User: The target is the 5'/3'-nucleotidase SurE from Gammaproteobacteria, possibly just one domain: MRILLTNDDGYHAPGLKVLEAIAATISDDVWIVAPADEQSGAGHSLTLSRPIRVRNHGDKRYAVAGTPTDAVMMALAKIMKGTPPDLILSGVNRGANLA

The starting antibody Fv is: VH: QVQLVQSGAEVKKPGSSVKVSCKASGGSLSGYLISWVRQAPGQGLEWMGWISASYDYPNYAQKFQGRVIITADESSNTAYMELNSLKSEDTAVYYCAKDLRDIGRSSSSIHFDGFDIWGQGTMVTVSS VL: DIVLTQTPLSLPVSLGDQASISCRSSQSVLAIIGRTNLHWYLQKPGQSPKLLIYKISNRFSGVPDRFSGSGSGTDFTLKISRVEAEDLGVYFCSQDYGILTVTFGAGTKLELK

How does it sit?

Model: All structures and binding outcomes here are computed predictions, not laboratory measurements. H: and L: mark the heavy and light chains, each numbered sequentially; unprefixed residues are the target's.

In CDR-H2, H:Trp50, H:Tyr55 and H:Tyr57 cover helical Thr69, Met73, Leu76 and Ala77, and H:Tyr55 hydrogen-bonds to Asp70. In CDR-H3, H:Ile110 meets Val72 and the H:Ser108 backbone bonds to Asp8. L:Ile33 in CDR-L1 touches Ile22 and Leu89, while L:Tyr97 and L:Leu100 in CDR-L3 lie along Pro85 to Ile88. This design is our initial reference, the best so far against which each step is compared.

User: What do H:Arg105 to Pro and H:Ile110 to Leu do?

Model: They match the reference in silico. Arginine only grazes Thr67 and Thr69, whereas proline meets Met73 and forms a backbone hydrogen bond with Thr69. Leucine keeps Val72 and adds Ile88 and Ser90. The extra contacts bring no net advantage, and neither substitution is kept.

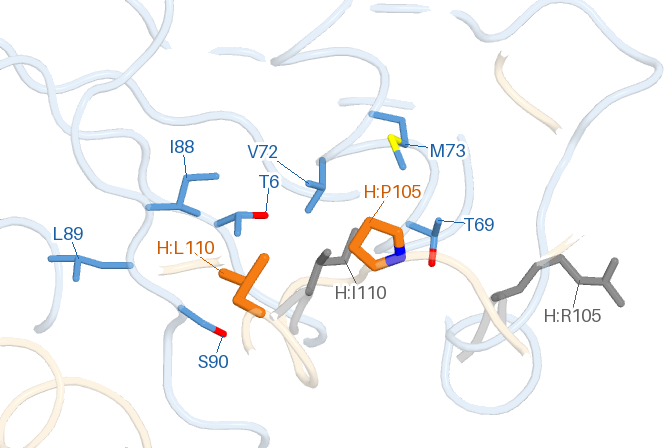
H:Arg105 to Pro and H:Ile110 to Leu near Thr69, Val72, Met73 and Ile88, with old side chains gray, new ones orange and target residues blue. These views use one predicted model apiece and draw its polar contacts as dashes; only those that persist from model to model count as bonds in the text.

User: And L:Gly98 to Asn?

Model: It also comes out level. Glycine has no lasting contact, while asparagine reaches Ile88. The binder repositions, with the H:Ser107 backbone bonding to Thr69 and L:Leu30 meeting Met1, but the reference stays.

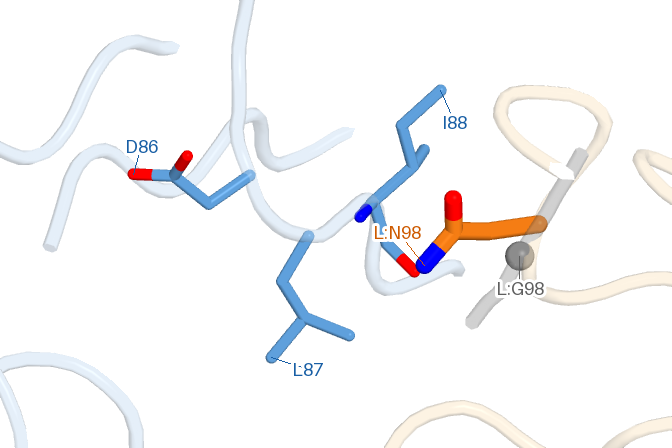
L:Gly98 to Asn beside Asp86, Leu87 and Ile88.

User: What about L:Arg35 to Asn with L:Tyr97 to Phe?

Model: Performance is about the same. Asparagine bonds to the Ser90 backbone, where arginine had no regular partner. Phenylalanine, lacking the hydroxyl, keeps Leu87 but loses Asp86. Gain and loss may cancel, or both may be minor.

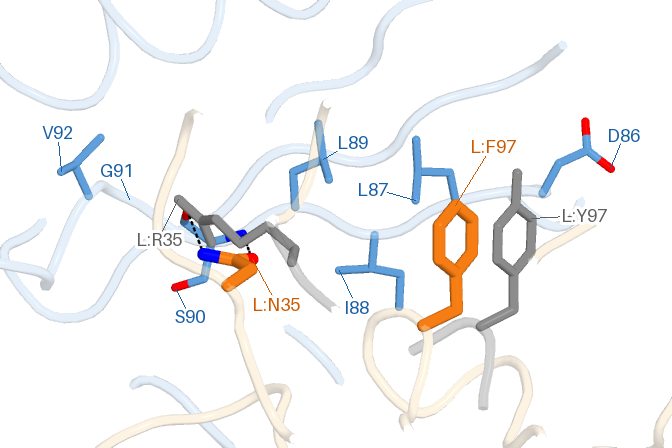
L:Arg35 to Asn and L:Tyr97 to Phe near Asp86, Leu87 and Ser90.

User: H:Tyr55 to Asp with H:Tyr57 to Glu?

Model: This pair underperforms in silico by a wide margin. The rings covered Thr69, Met73, Leu76 and Ala77; without them, the binder cannot be placed reliably. Carboxylates probably suit this largely nonpolar patch poorly, and Asp70 may repel them.

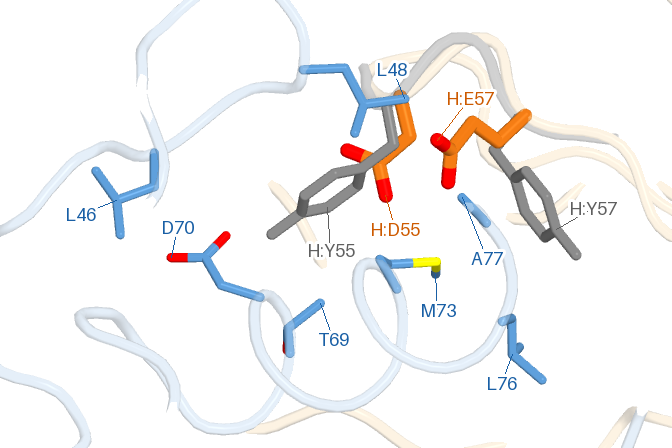
H:Tyr55 to Asp and H:Tyr57 to Glu, overlaid on the earlier pose, near Asp70, Met73, Leu76 and Ala77.

User: H:Tyr55 to Trp with H:Ser108 to Ala?

Model: The variant keeps pace with the reference without replacing it. Tryptophan gives up Thr69 and the Asp70 hydrogen bond, but rests against Ile52, Asp70, Met73 and Met74. Alanine loses the bond to Asp8, merely brushing it and Pro68. Elsewhere, H:Ile103 picks up Thr69 and L:Tyr97 releases Asp86. Another large aromatic apparently can serve at H:55.

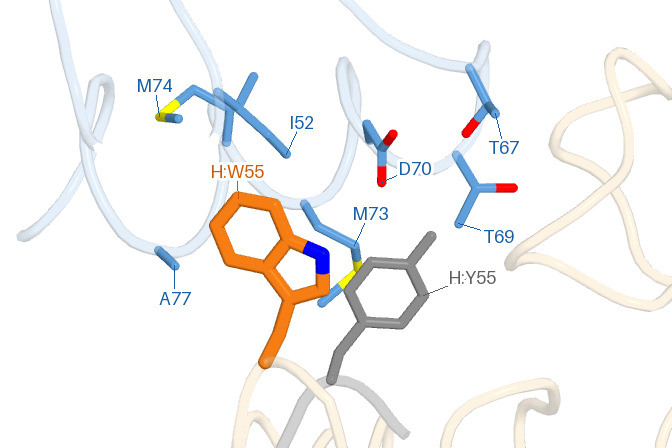
H:Tyr55 to Trp among Ile52, Asp70, Met73 and Met74.

User: How does L:Arg35 to Asn fare alone?

Model: It makes no appreciable difference. Replacing the unengaged arginine, asparagine now just skims Leu89, and L:Tyr97 loses Asp86. The Ser90 bond seen earlier therefore seems to depend on context.

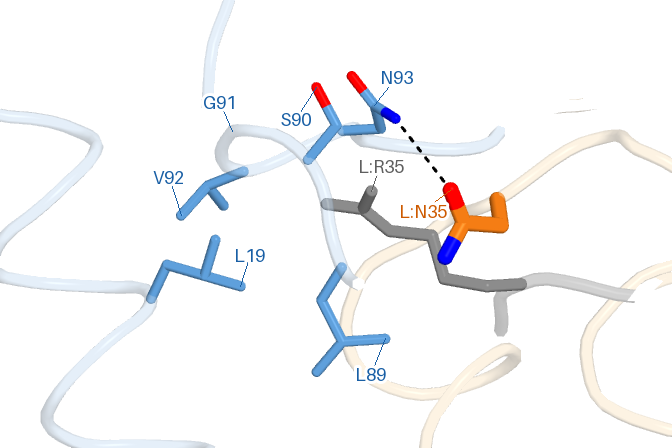
L:Arg35 to Asn near Leu89 and Ser90.

User: H:Ser108 to Tyr with L:Val29 to Ile?

Model: Together they severely underperform. Serine's backbone bonded to Asp8, and valine lightly touched Met1, Ile26 and Leu87; the variant has no dependable placement. Tyrosine may crowd the Asp8 loop, though isoleucine could also contribute.

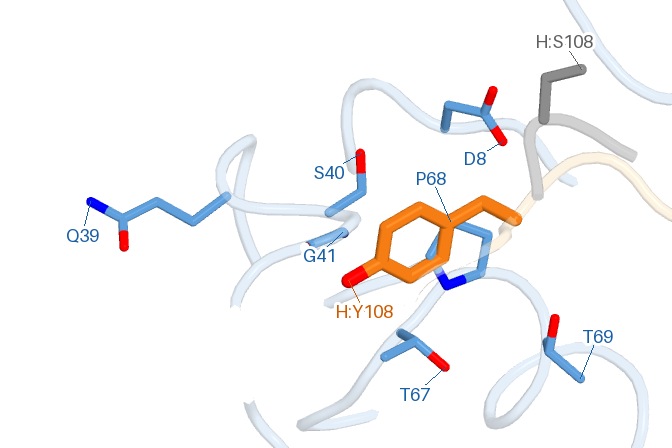
H:Ser108 to Tyr, overlaid on the earlier pose, near Asp8, Pro68 and Thr69.

User: H:Tyr55 to Asn?

Model: That underperforms heavily in silico. Tyrosine's contacts with Thr69, Asp70 and Met73 give way to an uncertain complex. Asparagine can form hydrogen bonds, but probably lacks the ring's reach and surface.

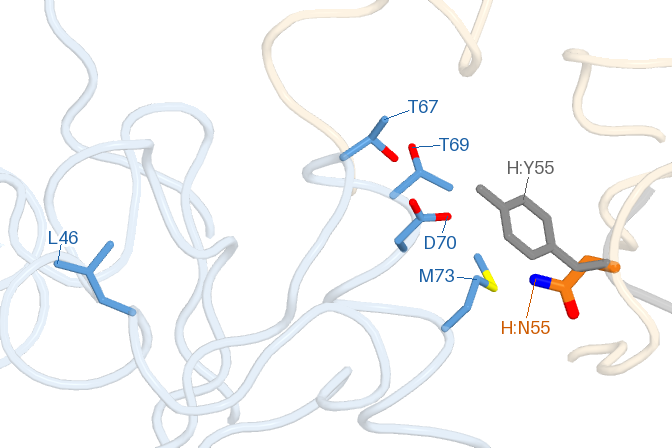
H:Tyr55 to Asn near Thr69, Asp70 and Met73.

User: H:Tyr55 to Gly?

Model: Glycine greatly underperforms too. No side chain remains to cover Met73 or bond to Asp70, and the prediction settles on no clear arrangement. Added loop flexibility may compound the loss.

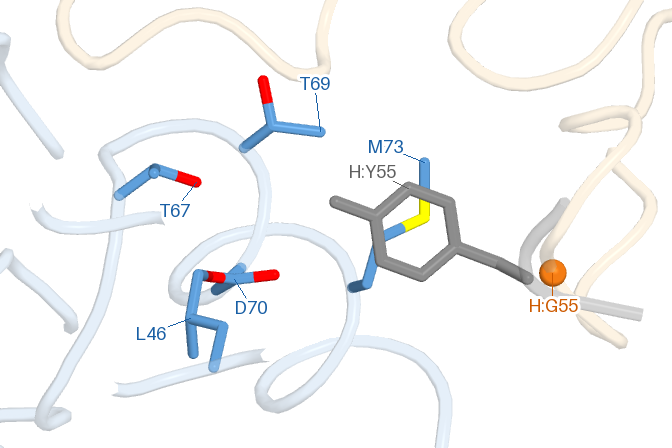
H:Tyr55 to Gly beside Thr69, Asp70 and Met73.

User: H:Tyr55 to Leu?

Model: It plainly underperforms, though less drastically. The placement is again unreliable. Leucine may preserve some of tyrosine's nonpolar character near Met73, but offers neither a flat ring nor a hydroxyl for Asp70.

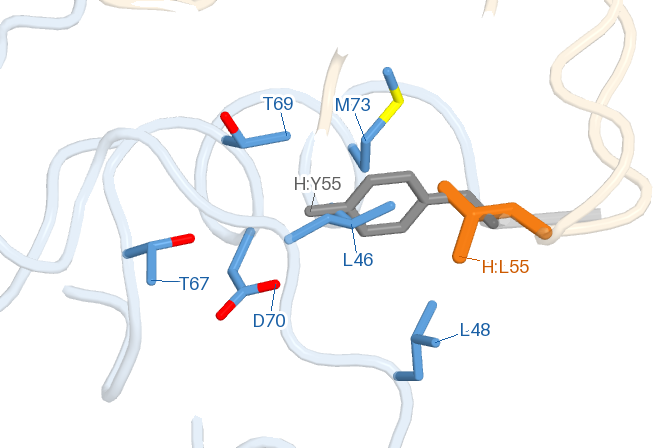
H:Tyr55 to Leu facing Thr69, Asp70 and Met73.

User: H:Arg105 to Leu with H:Ile110 to Ser?

Model: The result is roughly a tie, so the starting design remains the reference. Leucine drops arginine's faint contacts with Thr67 and Thr69. Serine leaves Val72 and only brushes Ile88, Leu89 and Ser90. Both CDR-H3 positions appear tolerant.

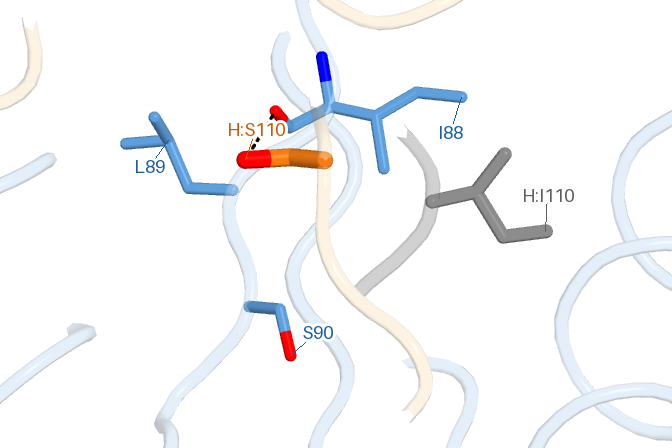
H:Ile110 to Ser near Ile88, Leu89 and Ser90, with the old binder overlaid on the new pose.

User: H:Ser108 to Gln with L:Leu100 to Asp?

Model: The design underperforms badly, with no trustworthy docking. Serine engaged Asp8, and leucine lay across Pro85, Asp86, Leu87 and Ile88. Aspartate would bring negative charge beside Asp86 and nonpolar residues, while glutamine adds bulk. Either could be responsible.

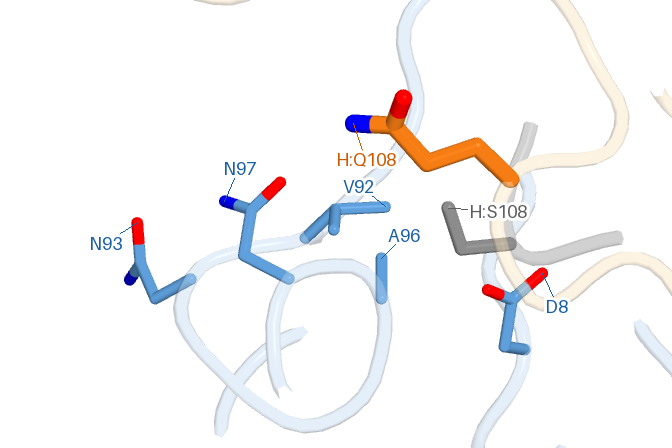
H:Ser108 to Gln with Asp8, Val92 and Asn93.

User: H:Ser54 to Phe?

Model: It outperforms in silico and becomes the reference. Serine had no consistent partner, whereas phenylalanine reaches Leu46, plausibly extending the hydrophobic surface that CDR-H2 covers. Meanwhile, L:Val29 settles against Ile26 and L:Tyr97 loses Asp86.

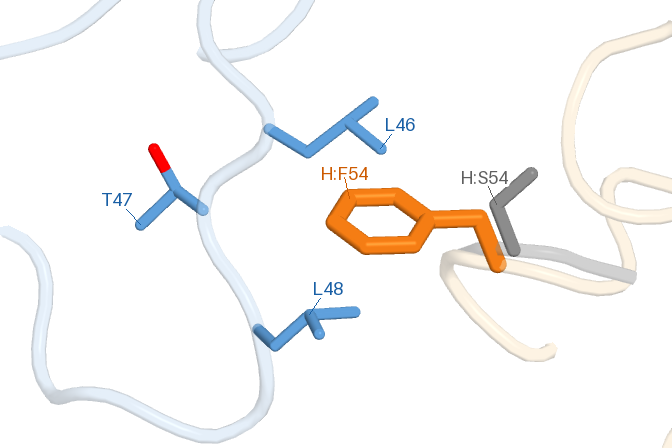
H:Ser54 to Phe beside Leu46, Thr47 and Leu48.

User: H:Tyr57 to Arg with L:Gly34 to Ser?

Model: Against the new reference, this sharply underperforms. Arginine keeps Ala77 but loses Leu76, and serine trades glycine's slight touch on Asn97 for one on Leu89. The binder moves, bringing L:Leu30 onto Leu87 and pulling L:Val29 off Ile26. Replacing a ring with a charge on the nonpolar helix is a plausible cause, but is not tested alone.

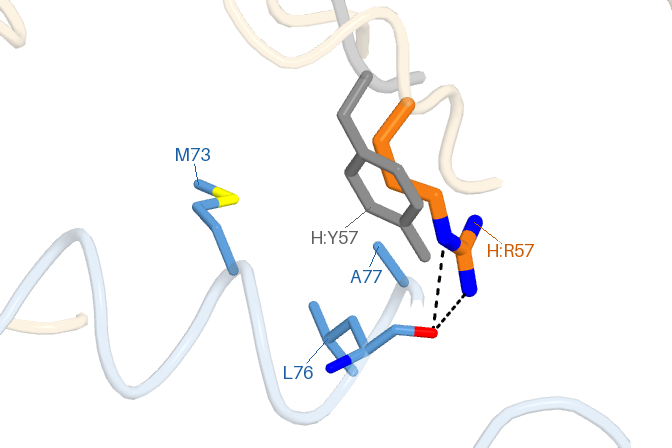
H:Tyr57 to Arg near Met73, Leu76 and Ala77.

User: H:Ser109 to Ala with L:Ile32 to Lys?

Model: This combination outperforms the reference in silico, and both substitutions carry forward. Serine grazed Asp8 and Pro68, and isoleucine grazed Ile22. Neither replacement holds a target contact, so the contacts do not explain the gain.

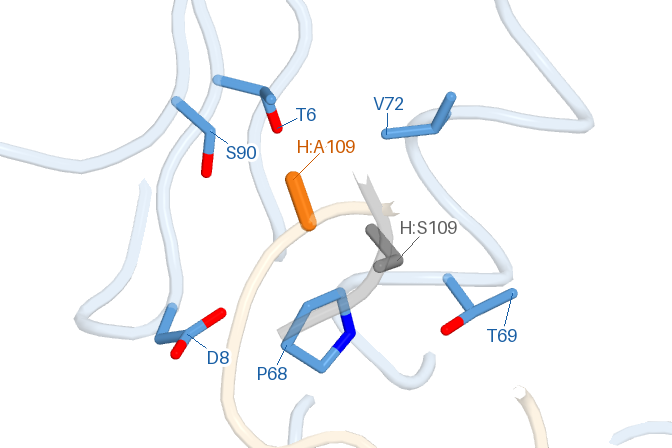
H:Ser109 to Ala near Asp8 and Pro68.

User: H:Phe54 to Leu with L:Ile33 to Leu?

Model: They outperform in silico, giving a new reference. Phenylalanine by now only skims Ser45 and Leu48, and its replacement has no stable partner. L:Leu33 retains Leu89 but gives up Ile22 and Ile26. Elsewhere, the H:Ser107 backbone bonds to Thr69 and the H:Ser108 side chain to Asp8. Better seating of CDR-H3 may explain the gain, though neither substitution can be credited alone.

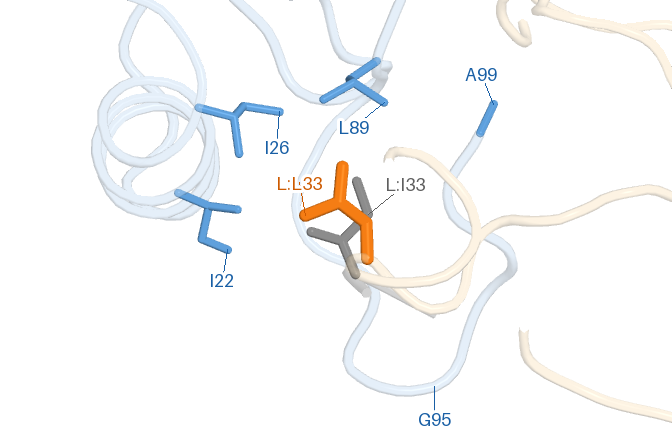
L:Ile33 to Leu near Ile22, Ile26 and Leu89.

User: H:Tyr55 to Lys?

Model: Lysine underperforms by a large margin. Tyrosine lay against Thr69, Asp70 and Met73 and bonded to Asp70; with lysine, no convincing complex emerges. A flexible, positive side chain apparently cannot replace the ring, even beside an acidic residue.

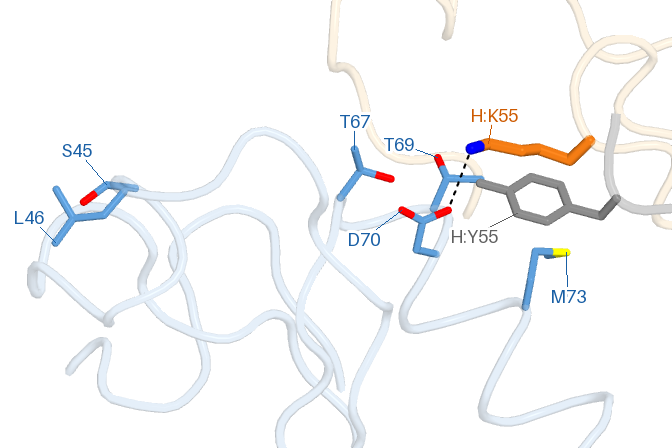
H:Tyr55 to Lys near Thr69, Asp70 and Met73.

User: Which design is best overall?

Model: The one carrying H:Ser54 to Leu, H:Ser109 to Ala, L:Ile32 to Lys and L:Ile33 to Leu. It far outperforms the start in silico, with a confidently predicted interface. Its sequence is: VH: QVQLVQSGAEVKKPGSSVKVSCKASGGSLSGYLISWVRQAPGQGLEWMGWISALYDYPNYAQKFQGRVIITADESSNTAYMELNSLKSEDTAVYYCAKDLRDIGRSSSAIHFDGFDIWGQGTMVTVSS VL: DIVLTQTPLSLPVSLGDQASISCRSSQSVLAKLGRTNLHWYLQKPGQSPKLLIYKISNRFSGVPDRFSGSGSGTDFTLKISRVEAEDLGVYFCSQDYGILTVTFGAGTKLELK

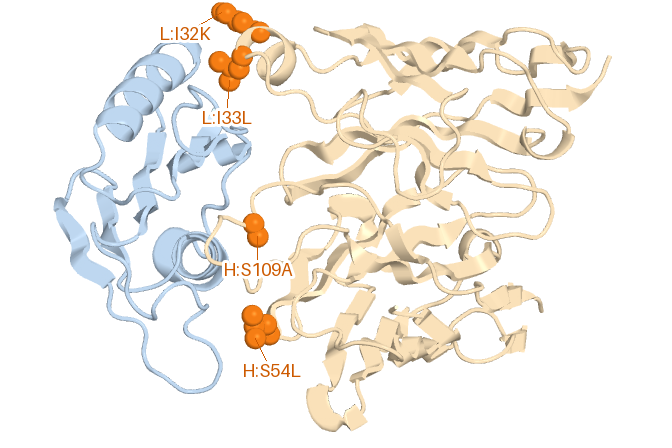
The final complex, with the target pale blue, the binder pale orange and side chains differing from the start as orange spheres.

User: What does this target want from a binder?

Model: The predictions favor aromatic cover over the helix from Thr69 to Ala77, supplied by H:Trp50, H:Tyr55 and H:Tyr57. The evidence is strongest at H:55, where tyrosine also bonds to Asp70, tryptophan is tolerated in a paired substitution, and every nonaromatic replacement underperforms.

Along Pro85 to Leu89, the best design uses hydrophobic or aromatic side chains at L:Leu30, L:Leu33, L:Tyr97, L:Leu100 and H:Ile110, although the last can vary. Hydrogen bonds complete the modelled fit: the H:Ile103 and H:Ser107 backbones to Thr69, the small H:Ser108 to Asp8, and L:Arg35 to the Ser90 backbone.

The predictions argue against charge at H:55 and, from paired substitutions only, against charge at H:57 or L:100 and bulk at H:108. They favor keeping these core residues while varying marginal positions such as H:54, H:109 and L:32, where gains need not come with new direct contacts.